This notebook follows a small helical binder of 88 residues, designed against the ubiquinone/menaquinone biosynthesis methyltransferase from Sedimentisphaera, an enzyme that adds a methyl group during quinone synthesis.

Target sequence: MEQPFDSLFKRYDQWYESPKGKRIFKAELKCLQKLAGSPEGRWLEVGTGTGRFAARMGINEGLDPSKKMLELASSRGIKAYQGFAENAPLPSGQFSGVMLAFTLCFIDSPKDALSECWRLLVPGGKLLIGIICSDNPWGRAYQIKKSEGHPIYKYARFLPLSDTIEITKQEGFELEKSASTLFWNPEELPQGEIEIRSGLYKDAGFSAMLFTKTDRGG

Starting binder sequence: SKKKLTKKEEEEKLLAEVEDLIKIFKAVYPEDVEDLLKELKEISKDKKYSKKARLRAMRMFVLMLIARPVFYGDPDVEKALEEYVKSQ

Co-folded model of the target and the binder:
Amino acid sequence: MEQPFDSLFKRYDQWYESPKGKRIFKAELKCLQKLAGSPEGRWLEVGTGTGRFAARMGINEGLDPSKKMLELASSRGIKAYQGFAENAPLPSGQFSGVMLAFTLCFIDSPKDALSECWRLLVPGGKLLIGIICSDNPWGRAYQIKKSEGHPIYKYARFLPLSDTIEITKQEGFELEKSASTLFWNPEELPQGEIEIRSGLYKDAGFSAMLFTKTDRGG
Amino acid sequence: SKKKLTKKEEEEKLLAEVEDLIKIFKAVYPEDVEDLLKELKEISKDKKYSKKARLRAMRMFVLMLIARPVFYGDPDVEKALEEYVKSQ
């Protein structure tokens, strides 16, 4: 029997079950749920991967370029669409909400992806973004490693929080709410209560932002 | 100063980045390389999209597989990357 793609995608997904991955996933999920824990209407996760976040958020539809990732997402009950964040094969104005969890720092054109999210949303629809920004202790540590030639950090595009907000506003969105978590150092694995704060903080490792789609009237 | 790249030069740069990321992935997860290459081949063949868009998607796909453990300091992944850098 040929070894299927399952081993790669199971190992990727199993990182979230490691002691550190589980703790980080829980914190980030709680942070996102604080802003949109009871999604109403039709929601899509862009860059859904194996659908781990979408399933726990109650988001029933997902877009990803990898058919094999989407097979796992479908096993979690996610309706799967194969496509790219910058040009989704979906009609305009169909979704009440769209979630972008972590994908912005790996997308070559964040502006194009945000513009596509705008197109997919009904008027007044919601965009939920979860990111690591360059101007927190985690992002600053990553920038140092990038300047030293780290083999992975040279490929990540960590934007400052203000730039992320500004580019998102330019693409037709207004910031409504925010929440933050991961108030510990990247190397640590603290136990006990996970701190989630309303608002945006420079010492937070993860920021969630909920935007409302507006007209692109300039 | 920044140099404006032609379309072909951008595609060549993206391809080089994907090839570099495959080498890095192999250093961290050698047992998964065959499965990675099969999936990258499938993304590369999606003719709905331009060659540039396919290369962008391949780059993002490999990054998404490695970046979370790296960003959050997974000790096994960090050790593998340190050994990779030393071997270069």
């Amino acid at each position: 029997m040929e070894q299927p793609f399952d081993s790669l995608f199971k190992r990727y997904d199993q990182w979230y079950e490691s002691p550190k991955g589980k703790r980080i996933f829980k914190a980030e999920l709680k942070c996102l749920q604080k802003l949109a824990g009871s999604p109403e209407g039709r929601w899509l996760e862009v860059g859904t991967g194996t659908g781990r976040f979408a399933a726990r958020m109650g988001i029933n539809e997902g877009l990803d370029p990898s058919k094999k990732m989407l097979e796992l997402a479908s096993s979690r009950g996610i309706k799967a669409y194969q496509g790219f964040a910058e040009n989704a094969p979906l009609p305009s104005g169909q979704f009440s909400g769209v979630m972008l969890a972590f994908t912005l720092c790996f997308i070559d054109s964040p502006k194009d992806a945000l513009s596509e999210c705008w197109r997919l949303l009904v008027p007044g629809g919601k965009l939920l973004i979860g990111i690591i920004c360059s101007d927190n202790p985690w992002g600053r540590a990553y920038q140092i490693k990038k300047s030293e030639g780290h083999p992975i950090y040279k490929y990540a595009r960590f934007l400052p929080l203000s730039d992320t907000i500004e580019i998102t506003k330019q693409e037709g969105f207004e910031l409504e709410k925010s929440a933050s978590t991961l108030f510990w150092n990247p190397e640590e694995l603290p136990q006990g209560e996970i701190e989630i704060r309303s608002g945006l903080y420079k010492d937070a490792g993860f920021s969630a932002m909920l935007f409302t789609k507006t007209d692109r009237g300039g | 100063s920044k140099k404006k790249l032609t379309k072909k030069e951008e595609e060549e740069k993206l391809l080089a980045e994907v090839e570099d990321l495959i080498k890095i992935f192999k250093a961290v997860y050698p047992e998964d390389v065959e499965d990675l290459l099969k999936e990258l081949k499938e993304i590369s063949k999606d003719k709905k999209y331009s060659k540039k868009a396919r290369l962008r998607a391949m780059r993002m796909f490999v990054l998404m597989l490695i970046a979370r453990p790296v960003f959050y300091g997974d000790p096994d992944v960090e050790k593998a990357l340190e050994e990779y850098v030393k071997s270069q």

Everything here is computed: the structures and the verdicts on binding both come from a model, and nothing is measured at the bench.

The starting binder lays four helices against the target, with helix 3 doing most of the work. Its Met60, Leu63, Met64, Ala67 and Phe71 gather around the target's Phe106, while Tyr72 reaches in among the target's Trp15, Ile24 and Trp138 and hydrogen-bonds to the target's Glu28. Charged residues frame this greasy center. The binder's Asp20 pairs with the target's Lys154, Asp32 with Arg11, Arg56 with Asp108, and Arg68 with Glu28. At the far end, the binder's Tyr49 and Ala53 sit beside the target's Phe84. Each mutant below is compared with the parent sequence, meaning the best design so far.

Against the parent sequence, Y49P with A53L is predicted to leave the binder essentially unchanged. Residue 49 lies in the loop before helix 3, and residue 53 near the start of that helix. Tyr49 touches the target's Phe84 and Asn87 and hydrogen-bonds to the backbone of Asn87; Pro49 keeps none of this. Leu53 stays against Phe84, as Ala53 does. The larger leucine may offset what the loop loses, though the pair cannot be separated. The parent sequence stays as it is.

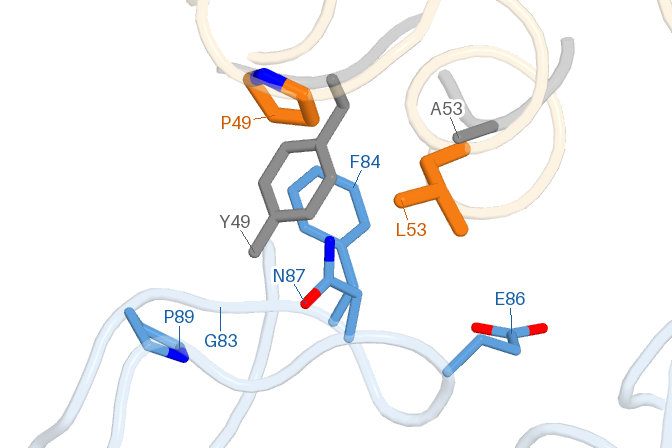
Close-up of Y49P and A53L, with the old side chains in gray, the new ones in orange and the target's Gly83, Phe84, Glu86, Asn87 and Pro89 in blue. Each close-up shows one of several predicted models, with close polar atoms joined by dashes; the text follows the consensus of the predictions, so the two can differ.

Per the model, M60F probably boosts affinity for the target. Residue 60 is on helix 3, where Met60 touches the target's Pro65 and Phe106. Phe60 keeps both and adds Thr103 and Ile107. The likely reason is that a broad aromatic ring covers more of this largely hydrophobic patch than methionine does. The mutation is made alone, so the predicted gain belongs to it. M60F joins the parent sequence.

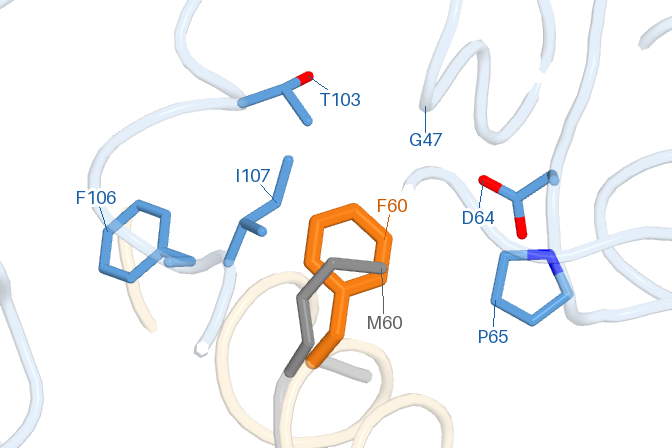
Close-up of M60F, with the target's Gly47, Asp64, Pro65, Thr103, Phe106 and Ile107.

If D20E, Y49F and Y72K are introduced together, the expected verdict for binding is impairment. On helix 1, Glu20 keeps the salt bridge to the target's Lys154 and the hydrogen bond to Tyr155. In the loop, Phe49 loses the hydrogen bond to the backbone of Asn87 and shifts to Gln82. At the end of helix 3, Lys72 forms a salt bridge with the target's Glu28 but gives up Phe102, Ile132, Trp138 and Leu182. A plausible cause is the loss of tyrosine's aromatic surface, which one new charge pair may not repay. The three mutations arrive together, so this stays tentative. The parent sequence is kept.

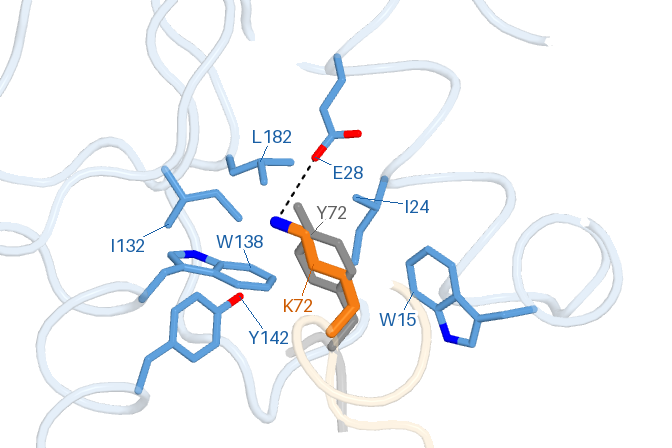
Close-up of Y72K, with the target's Trp15, Ile24, Glu28, Ile132, Trp138, Tyr142 and Leu182.

Entry: D32F with F71I, binder against the target, a predicted regression from the parent sequence. Asp32, on helix 2, holds a salt bridge to the target's Arg11 and a hydrogen bond to Ser7; Phe32 replaces them with contacts to Pro4, Ser7 and Leu8. On helix 3, Phe71 touches seven target residues, among them Phe102, Tyr142 and Phe158, whereas Ile71 keeps side-chain contact only with Phe106 and Tyr153. Lost charge pairing and lost aromatic surface could each contribute, and this mutant cannot divide the blame. The parent sequence is unchanged.

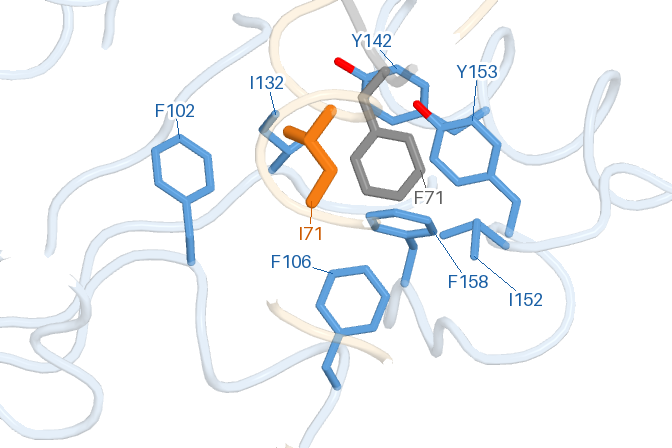
Close-up of F71I, with the target's Phe102, Phe106, Ile132, Tyr142, Ile152, Tyr153 and Phe158.

What E31D, Y49F and R59A produce, where the target is concerned, is weaker predicted binding. Glu31, at the start of helix 2, makes only a marginal contact with the target's Arg11, and Asp31 makes none. Phe49 stays near Phe84 and gains Gln82 but loses the hydrogen bond to the backbone of Asn87. On helix 3, Arg59 hydrogen-bonds to the backbones of the target's Phe106 and Tyr155; Ala59 touches nothing. The short, nonpolar alanine cannot replace those bonds, which may be the main cost, though the grouping leaves doubt. The parent sequence carries on.

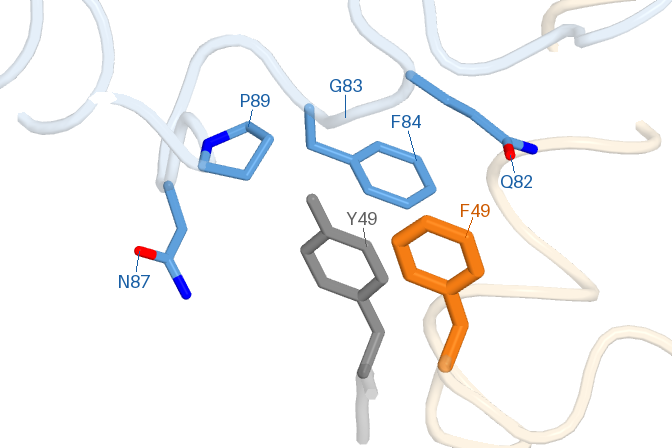
Close-up of Y49F, with the target's Gln82, Gly83, Phe84, Asn87 and Pro89.

Against the parent sequence, the mutant carrying A57G, V70L and G73W is predicted to be a better binder. On helix 3, Ala57 rests on the target's Pro65 and Phe84, and Gly57 only grazes them. Leu70 keeps Val70's contacts with Ile152 and Tyr153, but its backbone hydrogen bond to Tyr153 is absent from this pose. In the loop after helix 3, Gly73 is close to nothing but Lys20, while Trp73 lies against Ala141, Lys145 and Pro186. These contacts do not show which mutation matters, so the gain belongs to the trio. All three join M60F in the parent sequence.

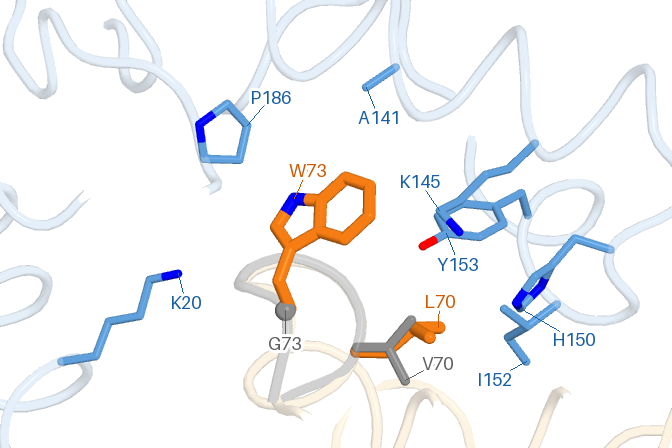
Close-up of V70L and G73W, with the target's Lys20, Ala141, Lys145, His150, Ile152, Tyr153 and Pro186.

Per the model, F60V with L81G probably lowers affinity for the target, and by a large margin. Phe60 spans the target's Gly47, Pro65, Thr103, Phe106 and Ile107; Val60 keeps only Phe106 and Ile107. On helix 4, Leu81 rests on the target's His150, and Gly81 leaves just a trace of contact there. Both new side chains are smaller and cover less hydrophobic surface, which probably explains the drop, though not how it splits between them. Neither mutation is kept.

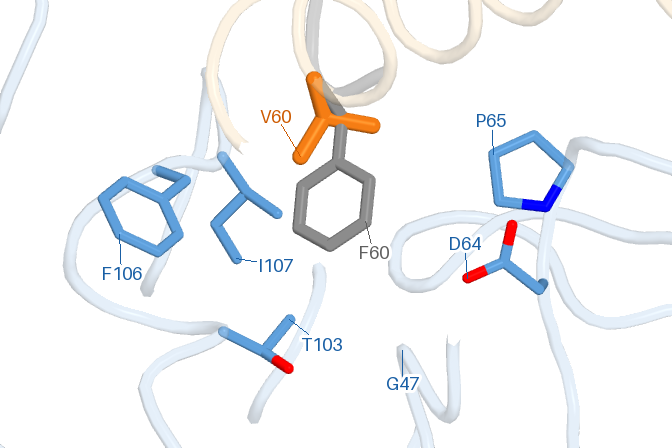
Close-up of F60V, with the target's Gly47, Asp64, Pro65, Thr103, Phe106 and Ile107.

If M64E and Y72K are introduced, impairment is again the expected verdict. Met64, on helix 3, sits against the target's Phe106. Glu64 still touches Phe106 and adds Met69, but its negative charge comes close to the target's Asp64. Lys72 again pairs with Glu28 and stays near Trp15 and Phe102, yet loses Ile24 and Trp138. Repulsion at position 64 and lost aromatic contact at position 72 are both reasonable suspects. The parent sequence stands.

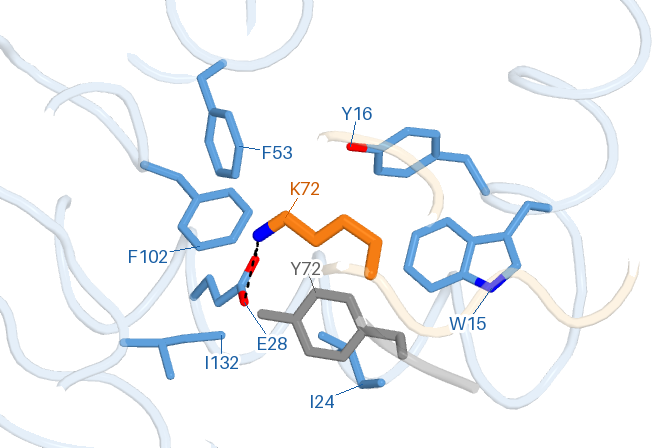
Close-up of Y72K, with the target's Trp15, Tyr16, Ile24, Glu28, Phe53, Phe102 and Ile132.

Entry: F25I with R59T, binder against the target, a regression from the parent sequence by prediction. Phe25, on helix 1, touches the target's Leu8, and Ile25 does not. Arg59 hydrogen-bonds to the backbones of Phe106 and Tyr155 and lies along Asp108; Thr59 reaches none of them. Threonine is polar but short, so lost reach is a likely part of the cost, as it may be with alanine here. The parent sequence is retained.

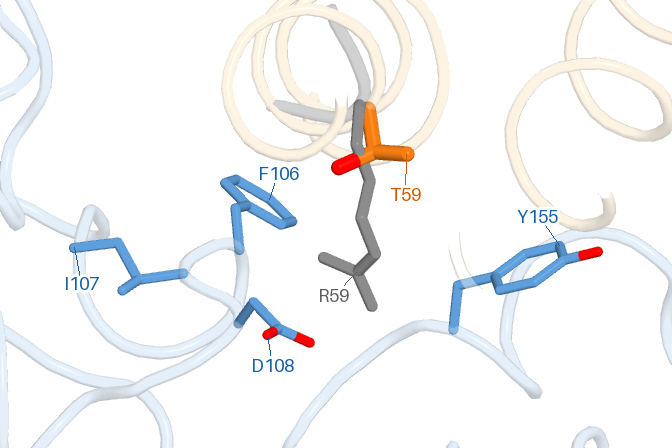
Close-up of R59T, with the target's Phe106, Ile107, Asp108 and Tyr155.

What L14K and G57L produce, where the target is concerned, is much weaker predicted binding. Leu14, on helix 1, has only a passing contact with the target's Asp108, and Lys14 turns it into a salt bridge. Leu57 presses on the target's Pro65 and Ser66, and the hydrogen bond between the binder's Glu39 and Ser66 disappears. Since the new charge pair looks favorable, the bulk of leucine at position 57 is the likelier problem, but no mutant tests it alone. Both mutations are dropped.

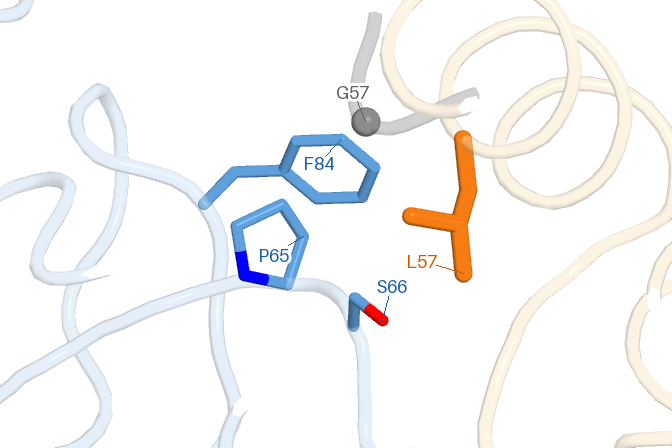
Close-up of G57L, with the target's Pro65, Ser66 and Phe84.

Against the parent sequence, D20L, R68Y and W73Q together are predicted to leave a poorer binder. Leu20 still touches the target's Tyr155 but loses the salt bridge to Lys154 and the hydrogen bond to Tyr155. On helix 3, Tyr68 keeps its hydrogen bond to the target's Tyr16 and gains Phe106, but loses Trp15 and the salt bridge to Glu28. Gln73 keeps Pro186 and gives up Ala141 and Lys145. Two salt bridges vanish at once, a probable though unisolated cause. The parent sequence holds.

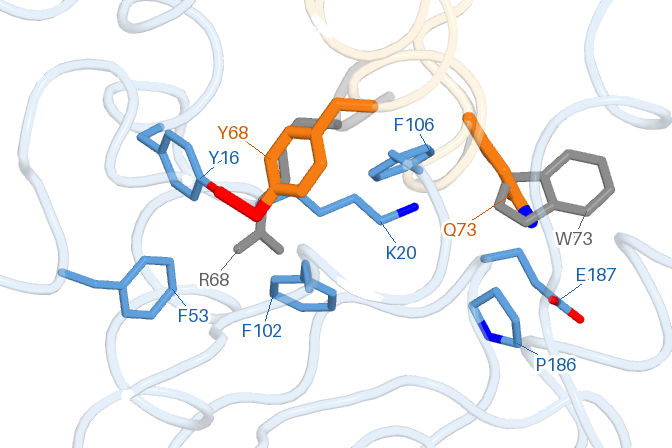
Close-up of R68Y and W73Q, with the target's Tyr16, Lys20, Phe53, Phe102, Phe106, Pro186 and Glu187.

Per the model, E17L with Y84T probably lowers affinity for the target. Glu17, on helix 1, touches Tyr155 and sits near the like-charged Asp108; Leu17 keeps Tyr155 and removes the charge clash. On helix 4, Tyr84 rests on the target's Pro151, and Thr84 falls short of it. The smaller threonine's lost contact may be what counts, since the change at position 17 looks harmless on paper. The pair is set aside.

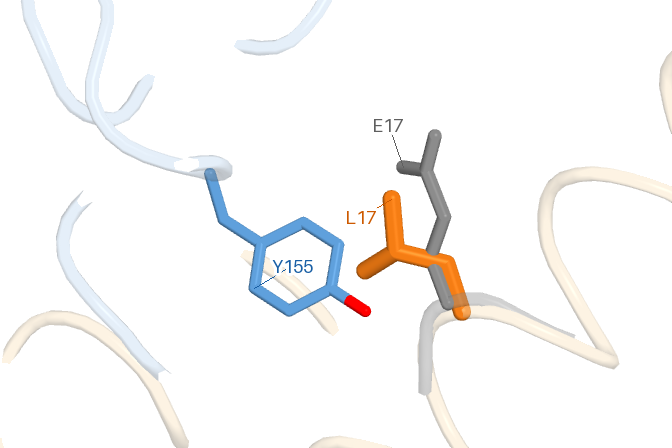
Close-up of E17L, with the target's Tyr155.

If D32F is introduced by itself, the verdict for binding is expected to be impairment. Asp32 forms a salt bridge with the target's Arg11, hydrogen-bonds to Ser7 and touches Leu8. Phe32 leans on Pro4, Ser7 and Leu8 instead. An uncharged ring cannot pair with arginine, and the added hydrophobic contact apparently does not make up for it. With no companion mutation, the predicted loss belongs to D32F. The parent sequence remains.

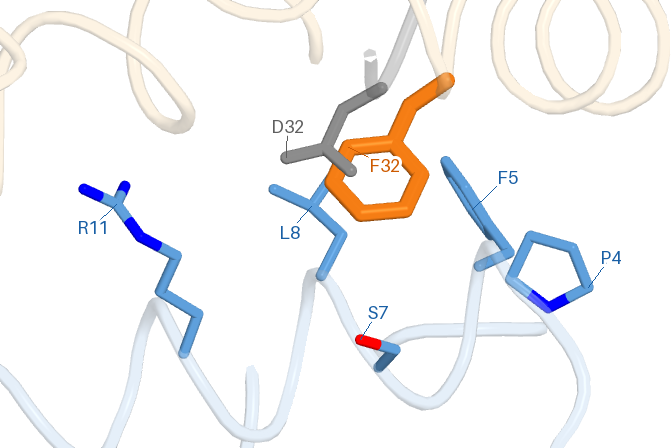
Close-up of D32F, with the target's Pro4, Phe5, Ser7, Leu8 and Arg11.

Entry: I24F with L36Y, binder against the target, a predicted step back from the parent sequence. On helix 1, Phe24 touches the same Pro151 and Ile152 as Ile24. On helix 2, Tyr36 makes a fuller contact with the target's Leu8 than Leu36 does, while the neighboring Phe25 loses its own contact with Leu8. Nothing in these contacts clearly explains the result. The parent sequence is kept.

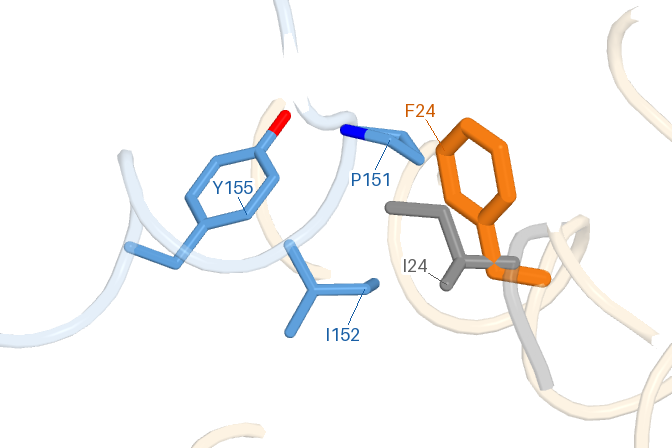
Close-up of I24F, with the target's Pro151, Ile152 and Tyr155.

What A53S and W73G produce, where the target is concerned, is tighter predicted binding. Ser53 stays against the target's Phe84, as Ala53 does, and adds a hydrogen bond to Asn87. Gly73 gives up Trp73's contacts with Ala141, Lys145 and Pro186, leaving slight contact with Ser18 and Lys20. Serine's small polar side chain may account for some of the gain, but the two mutations are not separated. Both enter the parent sequence, which returns position 73 to its original glycine.

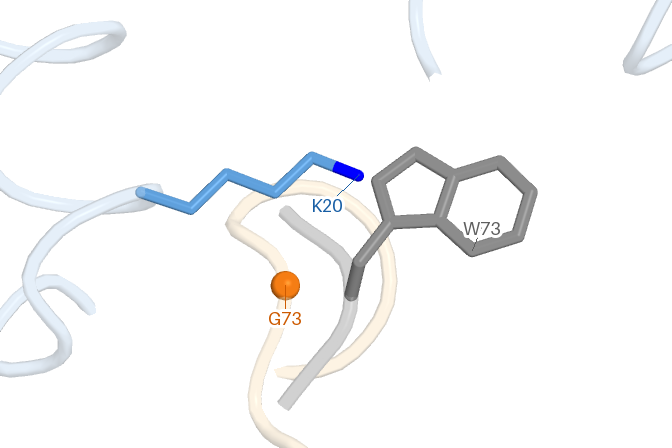
Close-up of W73G, with the old binder laid onto the new pose and the target's Lys20.

This mutant is the overall best, predicted to bind far better than the starting design. It differs from the start by A53S, A57G, M60F and V70L.

Final binder sequence: SKKKLTKKEEEEKLLAEVEDLIKIFKAVYPEDVEDLLKELKEISKDKKYSKKSRLRGMRFFVLMLIARPLFYGDPDVEKALEEYVKSQ

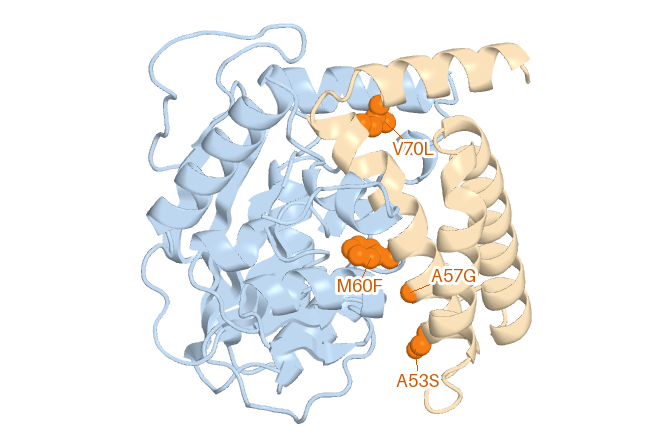
The whole final complex, with the target in pale blue, the binder in pale orange and the side chains that differ from the start as orange spheres.

What does this target want from a binder? The predictions favor a helix 3 that brings broad hydrophobic side chains to the patch around the target's Phe106. Position 60 is the clearest case: phenylalanine is favored over methionine in a single-mutation comparison, and valine appears in a much poorer pair. Position 72 seems to want tyrosine, since lysine falls in two poorer mutants despite pairing with Glu28. Phenylalanine at 71 and at 25 looks worth keeping, with less certainty, as do leucine at 81 and tyrosine at 84.

Around that center, the predictions favor charges that match the target's. Aspartate at 32, facing Arg11, has the firmest support, because phenylalanine is predicted to be worse there even alone. An acid at 20, facing Lys154, and arginine at 68 are sensible to keep, though their evidence comes from a grouped mutant. Arginine at 59 is similar: both alanine and threonine lose its hydrogen bonds, each in a poorer group. A glutamate at 64, close to the target's Asp64, is best avoided.

Near the target's Phe84 and Pro65, small residues look preferable. Serine at 53 and glycine at 57 both belong to favored groups, while leucine is roughly neutral at 53 alongside Y49P and accompanies a large predicted loss at 57. Position 49 gives no clear rule: proline comes at no predicted cost beside A53L, while phenylalanine appears only in poorer groups. Leucine at 70 is acceptable in a favored group, and tryptophan at 73 is evidently not required. More contact is not always better here; the predictions favor contact that fits the local size and charge.